# Mutating a nanobody against a bacterial KTSC domain

The starting design was a 119-residue nanobody that sat against a bacterial KTSC domain-containing protein, with CDR2 lying along a helix and CDR3 reaching toward the aromatic side chains of neighboring strands. No experimental measurements were used, so all structures and binding effects are computational predictions.

Target sequence: MSERVRVQSSNLDWVEYDSETEQLTIGFKDASVYRYDHVPAAIYDGLLRAASHGGYFSSHIKTVYHFAKVR

Starting nanobody: EVQLVESGGGLVQPGGSLRLSCAASGFTFSDYDMSWVRQAPGKGLEWVSYITSYDGFTNYADSVKGRFTISRDNSKNTLYLQMNSLRAEDTASYYCARDTIKPGEYDVWGQGTLVTVSS

Here is the predicted structure of the unmutated complex.
Amino acid sequence: MSERVRVQSSNLDWVEYDSETEQLTIGFKDASVYRYDHVPAAIYDGLLRAASHGGYFSSHIKTVYHFAKVR
Amino acid sequence: EVQLVESGGGLVQPGGSLRLSCAASGFTFSDYDMSWVRQAPGKGLEWVSYITSYDGFTNYADSVKGRFTISRDNSKNTLYLQMNSLRAEDTASYYCARDTIKPGEYDVWGQGTLVTVSS
């Protein structure tokens, strides 16, 4: 159901969103992976469309939603 | 060399105010997200506040919301923390820290400035 979407960013490598669970997973260029909980679909859509993926992440996601390091 | 230098700490009575400054040098300050992190005596580190470089978004720990205001002046390479309505539990060393893109990770730290809130 969810797929990894590669993004053009100096820090982010890929994103993956599961609309049924509202989990957003972020893969960074150094291969570390973080999962964010309770992320609305509108936030994910905004991340995909943002002029700066890293900037949007820092402002709308990074400190806003509960997260866990997965890898 | 990359440096962060805090100033403005001191002794203040409960209900008082202080303004902390953090002078940045050796890197392009305007490119980095920045945080204030504090350590109360005998306790672990507690994140206080965050300001982004991208659009100036700010966020705060629940314990300081409504009382503290983070700001930055990119033309002066300076980060600020305005602390109002100070309480005894705000007593701590306050550190300026440069955020990485990853949550809760900091790659440059200042030396800290001590804030003591006591009658």

Numbering is sequential along each chain, without an antibody scheme, and residues belong to the nanobody unless assigned to the target.

Asp33 in CDR1 and Tyr50, Thr52, Tyr54, Asp55 and Phe57 in CDR2 gathered around the target's helical Gly55, Ser58 and Ser59. Asn59, Asp99 and Thr100 engaged the target loop carrying Lys62 and Thr63. Ile101, Lys102 and Pro103 covered a patch that included target Phe28, Tyr34 and Phe67. Each design was made from, and compared with, the current lead.

## Lys102→Asn

Lys102→Asn was predicted to bind worse. The CDR3 lysine had lain across target Phe28 and Tyr34 and formed a salt bridge with target Asp30. Asparagine kept the tyrosine contact but offered the aspartate only a hydrogen bond and no longer reached the phenylalanine. Length and charge probably both mattered, and a new Glu105 hydrogen bond to target Tyr34 did not compensate.

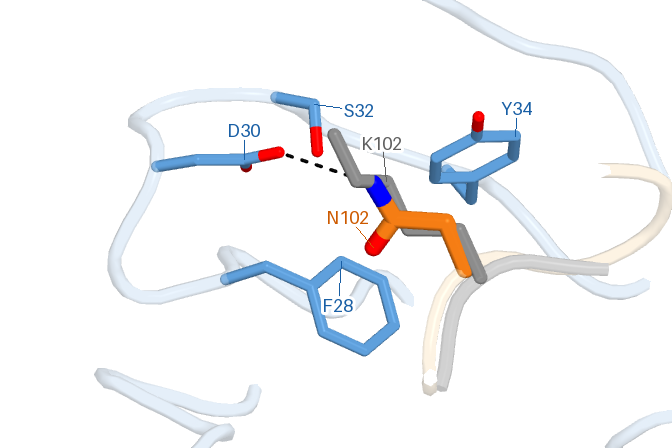
Lys102→Asn beside target Phe28, Asp30 and Tyr34, with the old side chain gray, the new one orange and target residues blue. In every panel, a dashed line is a polar contact in that particular model; a bond that most other predictions lack is treated as absent in the text.

## Tyr50→Leu/Tyr54→Ile/Ile101→Tyr

With Tyr50→Leu/Tyr54→Ile/Ile101→Tyr, predicted binding was much weaker. Leu50 still met target Thr63 but had no hydroxyl to bond with the target's Ser58 backbone. Ile54 only grazed target Ser52 and Gly55. Tyr101 retained target Asn11 and Phe28 while losing target Leu12, Gly54 and Phe57. Any of these losses could have contributed.

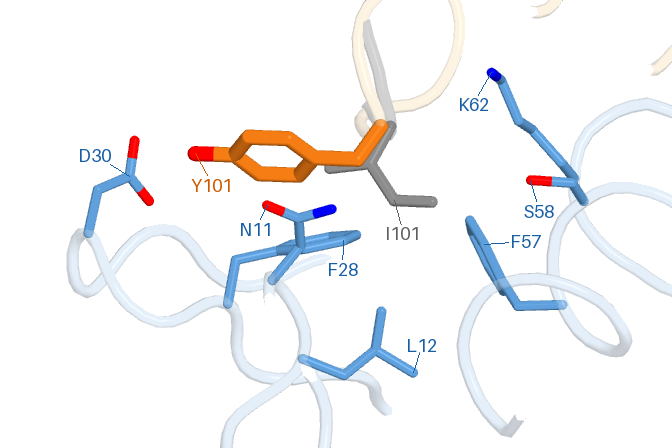
Ile101→Tyr among target Asn11, Leu12, Phe28 and Phe57.

## Phe57→Leu

The Phe57→Leu design ranked worse. Leucine rested against target Ser59 as the ring had, while nearby Thr52 lost contact with target Ser58 and Asp33 gained a salt bridge to target Lys62. The flat ring may have supported CDR2 better, though the contacts leave the cause unclear.

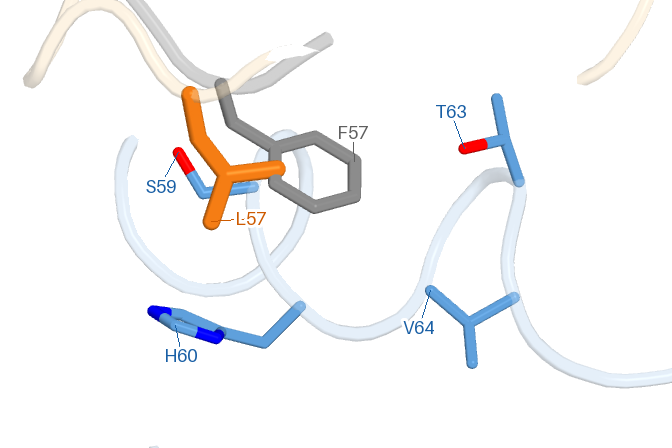
Phe57→Leu near target Ser59, Thr63 and Val64.

## Phe57→Met/Asn59→Asp/Lys102→Asp

Phe57→Met/Asn59→Asp/Lys102→Asp was computed to be strongly unfavorable, and the nanobody could not be placed reliably. In the lead's pose, Asp102 would face target Asp30, turning attraction into repulsion. Asp59 would also lack the amide donor available for bonding to target Thr63, and the ring at 57 was gone, so no single mutation can be blamed.

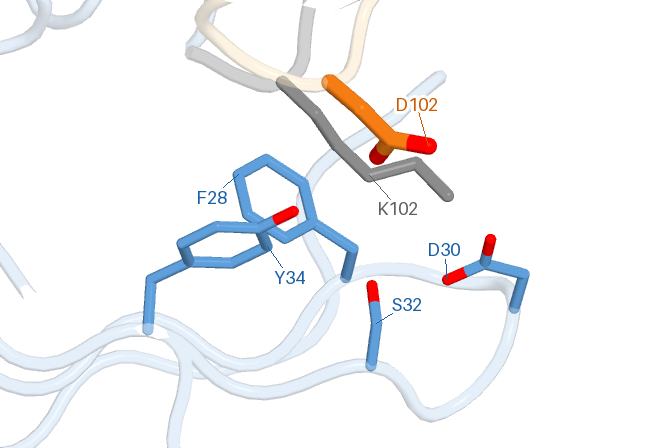
Lys102→Asp laid onto the earlier pose, near target Phe28, Asp30 and Tyr34.

## Tyr54→Lys

Predicted binding was essentially unchanged by Tyr54→Lys. The CDR2 tyrosine had covered target Ser52 and Gly55, whereas lysine merely brushed the serine, and Ile101 slipped off target Leu12. The ring's packing apparently contributed little here. The starting design remained the lead.

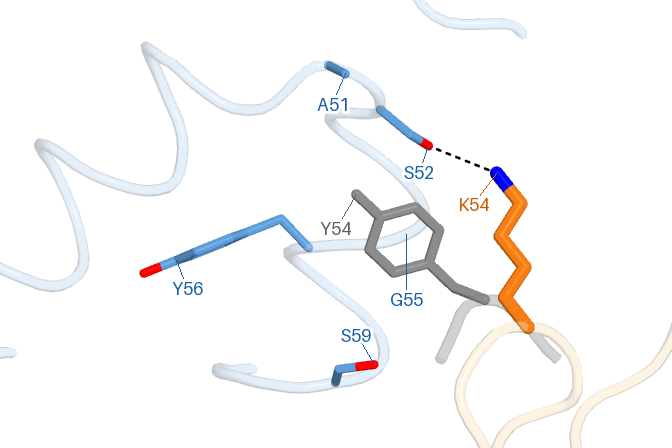
Tyr54→Lys beside target Ser52 and Gly55.

## Tyr54→Ala

Tyr54→Ala ranked better and became the current lead. Alanine gave up the packing against target Ser52 and Gly55 and made no lasting contact of its own. The contacts do not explain the gain, but they again suggest that this position was dispensable.

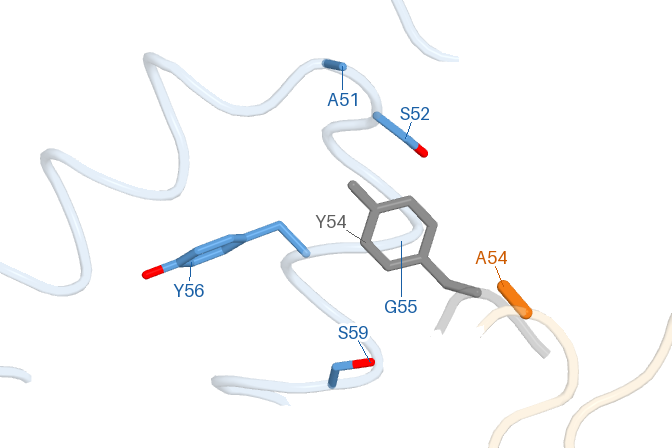
Tyr54→Ala beside target Ser52 and Gly55.

## Ile101→Met

Ile101→Met was predicted to bind far worse, with no dependable pose. Isoleucine had nestled among target Asn11, Leu12, Phe28 and Phe57. Methionine is also hydrophobic, but longer and more flexible. Considered alongside the earlier tyrosine, this suggests a pocket suited to a compact, branched side chain.

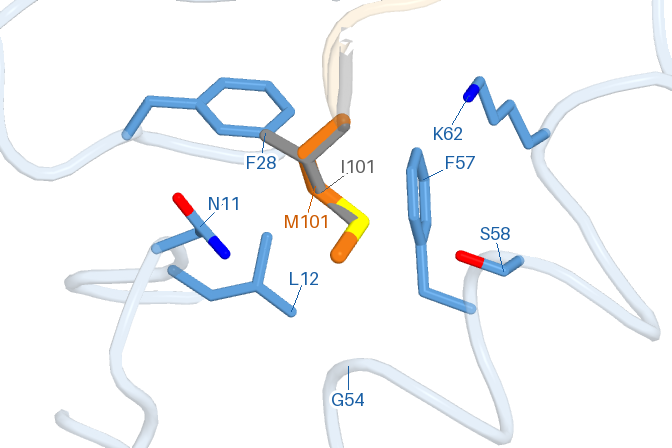
Ile101→Met among target Asn11, Leu12, Phe28 and Phe57.

## Thr100→Ser

Predicted binding fell sharply with Thr100→Ser, and the pose became uncertain. Threonine had bonded to target Lys62 through its backbone, which serine shares, so the contacts give no direct explanation. Its branched side chain may have helped hold CDR3 in shape.

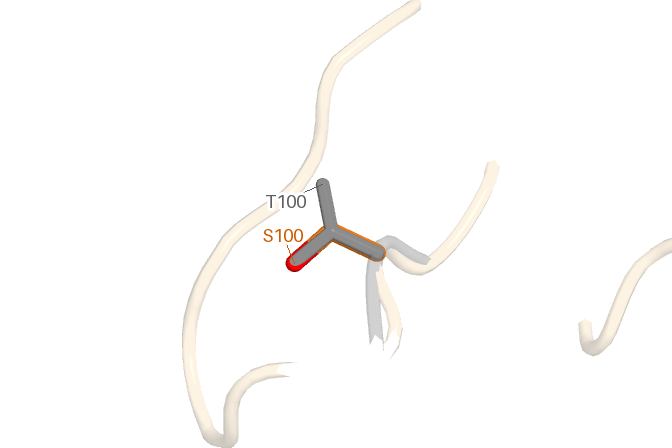
Thr100→Ser, with no target residue close enough to be drawn.

## Tyr50→Glu

Tyr50→Glu ranked far worse. The tyrosine had bonded to the target's Ser58 backbone and packed against target Ser58, Lys62 and Thr63. Glutamate kept only the threonine packing, although both it and Asp33 formed salt bridges with target Lys62. Charge pairing seemed a poor substitute for the ring and its hydroxyl, which leucine had also lacked.

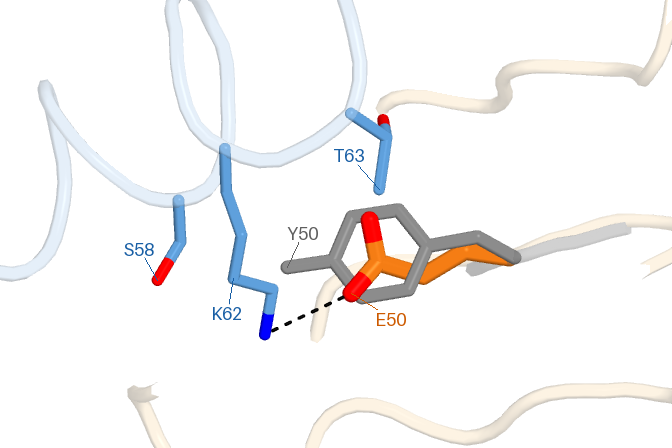
Tyr50→Glu beside target Ser58, Lys62 and Thr63.

## Pro103→Asp

Pro103→Asp was computed to be favorable and was carried forward with Ala54. Proline had packed against target Phe28, Tyr34, Tyr36 and Phe67. Aspartate stayed against the last two, met target Lys62, and hydrogen-bonded to target Tyr36 and the target's Thr63 backbone. It probably helped by satisfying polar groups at the edge of the aromatic patch. Elsewhere, the nanobody's Phe57 reached target Val64, and Ile101 lost target Leu12.

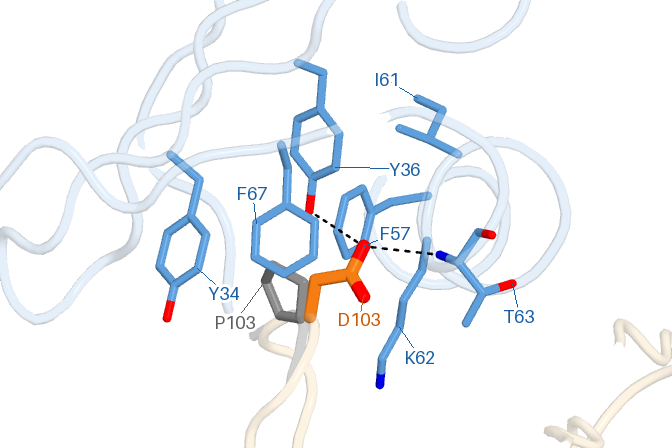
Pro103→Asp among target Tyr36, Lys62, Thr63 and Phe67.

## Thr52→Asn

Thr52→Asn gave weaker predicted binding. Threonine had sat against target Ser58, while asparagine made only glancing contact with target Ser58 and Ser59. In this setting the amide found no hydrogen bond to the target that might repay the lost packing. New salt bridges, from Asp33 to target Lys62 and from Glu105 to target Lys69, did not rescue the design.

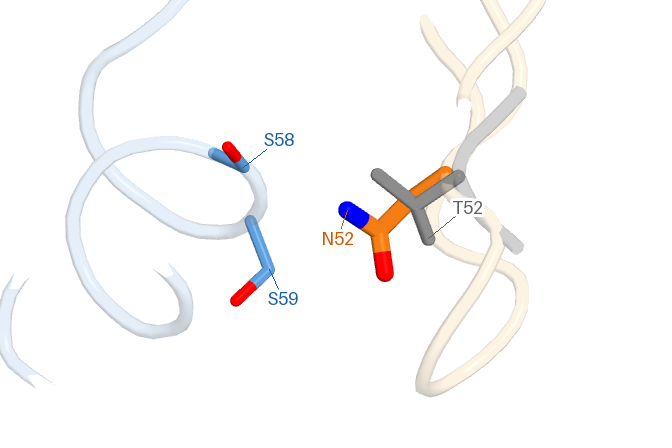
Thr52→Asn beside target Ser58 and Ser59.

## Asn59→Met

The Asn59→Met design was predicted to bind much worse and had no convincing placement. The CDR2 asparagine had hydrogen-bonded to both the backbone and side chain of target Thr63. Methionine cannot reproduce that polar pairing, which likely helped fix the nanobody against the loop.

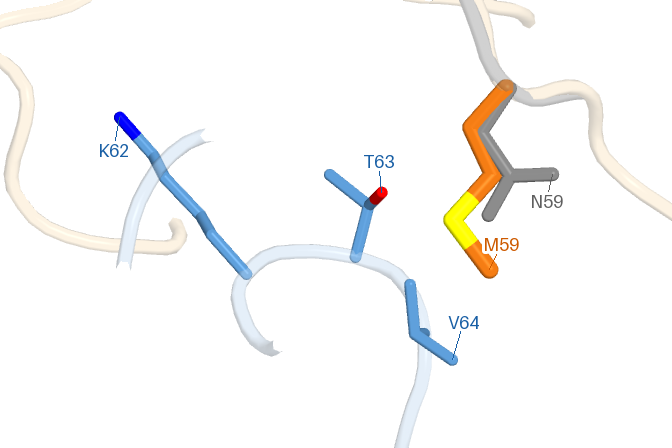
Asn59→Met laid onto the earlier pose, near target Lys62, Thr63 and Val64.

## Thr52→Asn/Ala54→Tyr/Asp99→Gly

Thr52→Asn/Ala54→Tyr/Asp99→Gly ranked better and became the current lead, retaining Asp103. This time Asn52 hydrogen-bonded to target Ser58, including its backbone, and to target Ser59. The restored Tyr54 again covered target Ser52 and Gly55. Gly99 surrendered the salt bridge to target Lys62, but Asp33 formed one, and the Ile101 backbone also bonded to that lysine.

Asn52 alone had been unfavorable, and alanine had earlier outranked Tyr54, so the gain seems to depend on context. Glycine may have let the loops settle differently, but it was not tested alone.

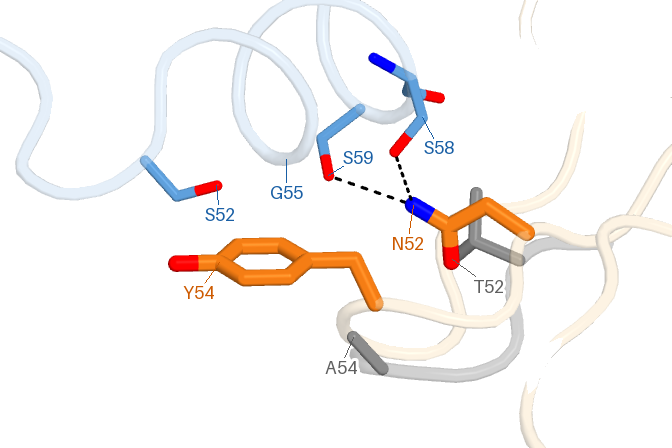
Thr52→Asn/Ala54→Tyr beside target Ser52, Gly55, Ser58 and Ser59.

## Asp55→Asn

Asp55→Asn was computed to be highly unfavorable, leaving the pose unresolved. The CDR2 aspartate had hydrogen-bonded to target Ser59. Asparagine is nearly the same size but is a weaker acceptor, so the carboxylate itself probably mattered, either to that bond or to the loop's shape.

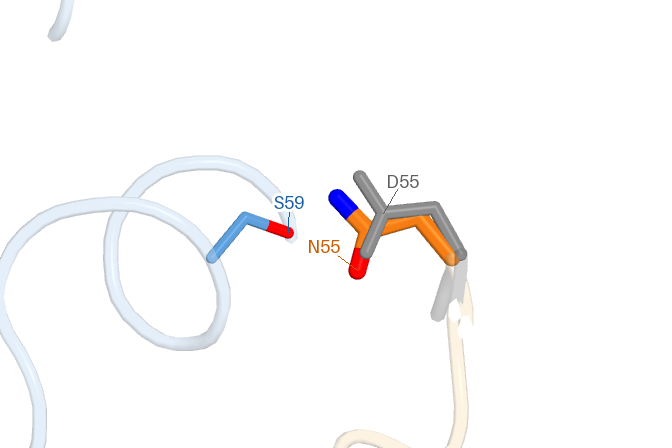
Asp55→Asn laid onto the earlier pose, next to target Ser59.

## Asn59→Tyr/Thr100→Tyr/Asp103→Leu

For Asn59→Tyr/Thr100→Tyr/Asp103→Leu, predicted binding was far weaker and no trustworthy pose emerged. The mutations removed the side chains that had bonded to target Thr63 and Tyr36, and put bulky rings at two positions already sensitive to substitution. Their separate effects could not be resolved.

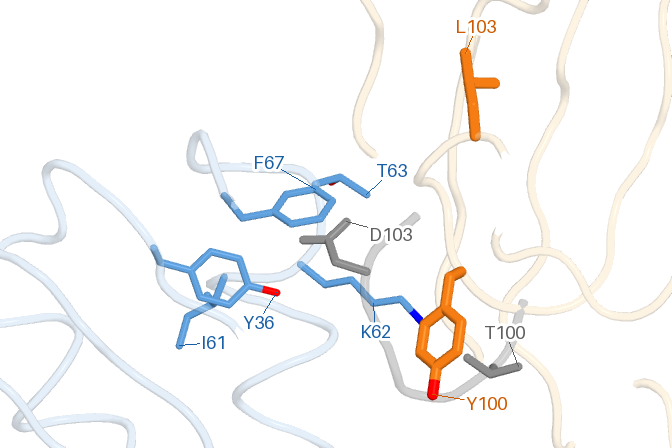
Asp103→Leu and Thr100→Tyr laid onto the earlier pose, with target Tyr36, Lys62, Thr63 and Phe67.

## Asp33→Ser/Tyr50→Asp/Gly104→Pro

Asp33→Ser/Tyr50→Asp/Gly104→Pro ranked much worse, without a credible pose. Serine could not supply Asp33's salt bridge to target Lys62, and Asp50 lacked the ring that had lain against target Lys62 and Thr63. Gly104 had only skimmed target Phe67, but proline may have strained CDR3. All three were plausible contributors.

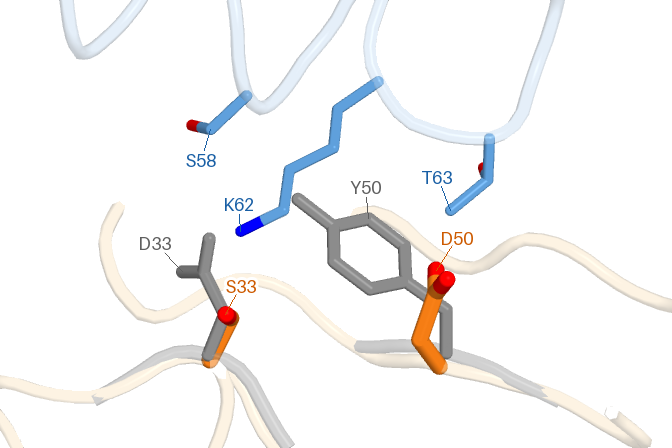
Tyr50→Asp and Asp33→Ser laid onto the earlier pose, near target Ser58, Lys62 and Thr63.

## Asp33→Thr

Asp33→Thr was predicted to bind far worse, and its position on the target was uncertain. With Asp99 gone, Asp33 had been the salt-bridge partner of target Lys62. Losing that charge alone appeared sufficient to unsettle this lead.

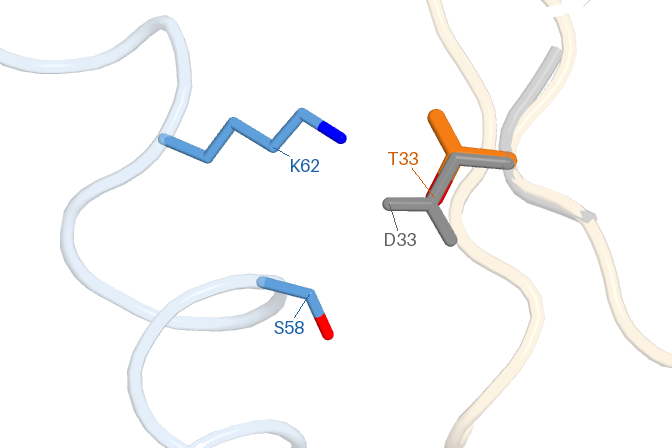
Asp33→Thr laid onto the earlier pose, near target Ser58 and Lys62.

## Tyr54→Ile/Phe57→Arg/Asp103→Pro

Tyr54→Ile/Phe57→Arg/Asp103→Pro was computed to be very unfavorable, with no well-defined pose. Proline reversed an earlier gain, removing the side chain that bonded to target Tyr36. Arginine put a charge where a ring had met target Ser59 and Val64, and isoleucine replaced the ring over target Gly55. The loss cannot be apportioned among them.

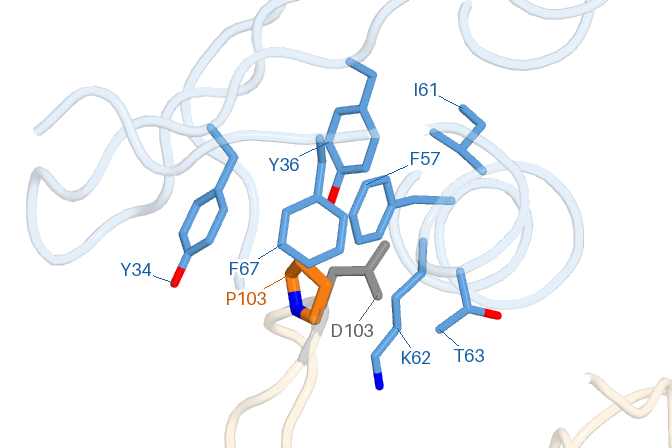
Asp103→Pro among target Tyr36, Lys62, Thr63 and Phe67.

## Asp33→Leu/Asn59→Thr/Lys102→Leu

Predicted binding was much weaker for Asp33→Leu/Asn59→Thr/Lys102→Leu, which could not be positioned with confidence. The leucines removed the charges paired with target Lys62 and Asp30, along with Lys102's hydrogen bond to target Ser32. Threonine may have been too short to bond with target Thr63 as asparagine had. Each position had also fared poorly when mutated alone.

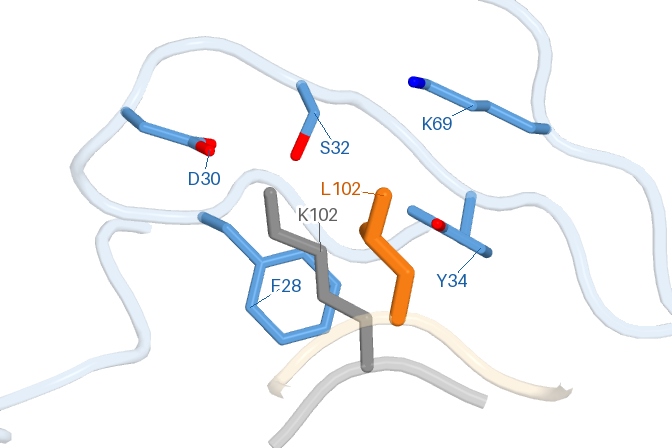
Lys102→Leu laid onto the earlier pose, near target Phe28, Asp30, Ser32 and Tyr34.

## The final design and what the target wants

The best design came from Thr52→Asn/Ala54→Tyr/Asp99→Gly. It ranked far better than the start and had a confidently predicted interface. Its net mutations were Thr52→Asn/Asp99→Gly/Pro103→Asp, since position 54 had returned to tyrosine.

Final nanobody: EVQLVESGGGLVQPGGSLRLSCAASGFTFSDYDMSWVRQAPGKGLEWVSYINSYDGFTNYADSVKGRFTISRDNSKNTLYLQMNSLRAEDTASYYCARGTIKDGEYDVWGQGTLVTVSS

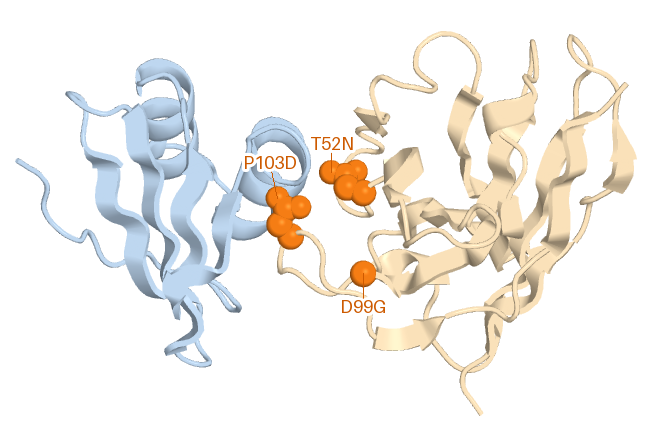
The final complex, with the target pale blue, the nanobody pale orange and side chains that differ from the start as orange spheres.

Along the target's helix and following loop, the predictions favor aromatic packing surrounded by well-placed polar groups. That means Tyr50 against target Ser58, Lys62 and Thr63, a ring at nanobody position 57, a carboxylate at 55 for target Ser59, and an amide at 59 for target Thr63, where framework Trp47 also packed. Target Lys62 calls for an acidic partner, finally Asp33. Asn52 was favored only in combination with Tyr54 and Gly99, while position 54 was comparatively tolerant.

In CDR3, the predictions favor threonine at 100, a compact isoleucine at 101 against target Phe28 and Phe57, a long, positive lysine at 102 for target Asp30, and aspartate at 103 for target Tyr36 and Thr63.

They argue against removing the charges at 33, 55 and 102, making 59 hydrophobic, or trading the ring at 50 for an extra salt bridge. Even conservative swaps at 100 and 101 are best avoided, as both brought large predicted losses.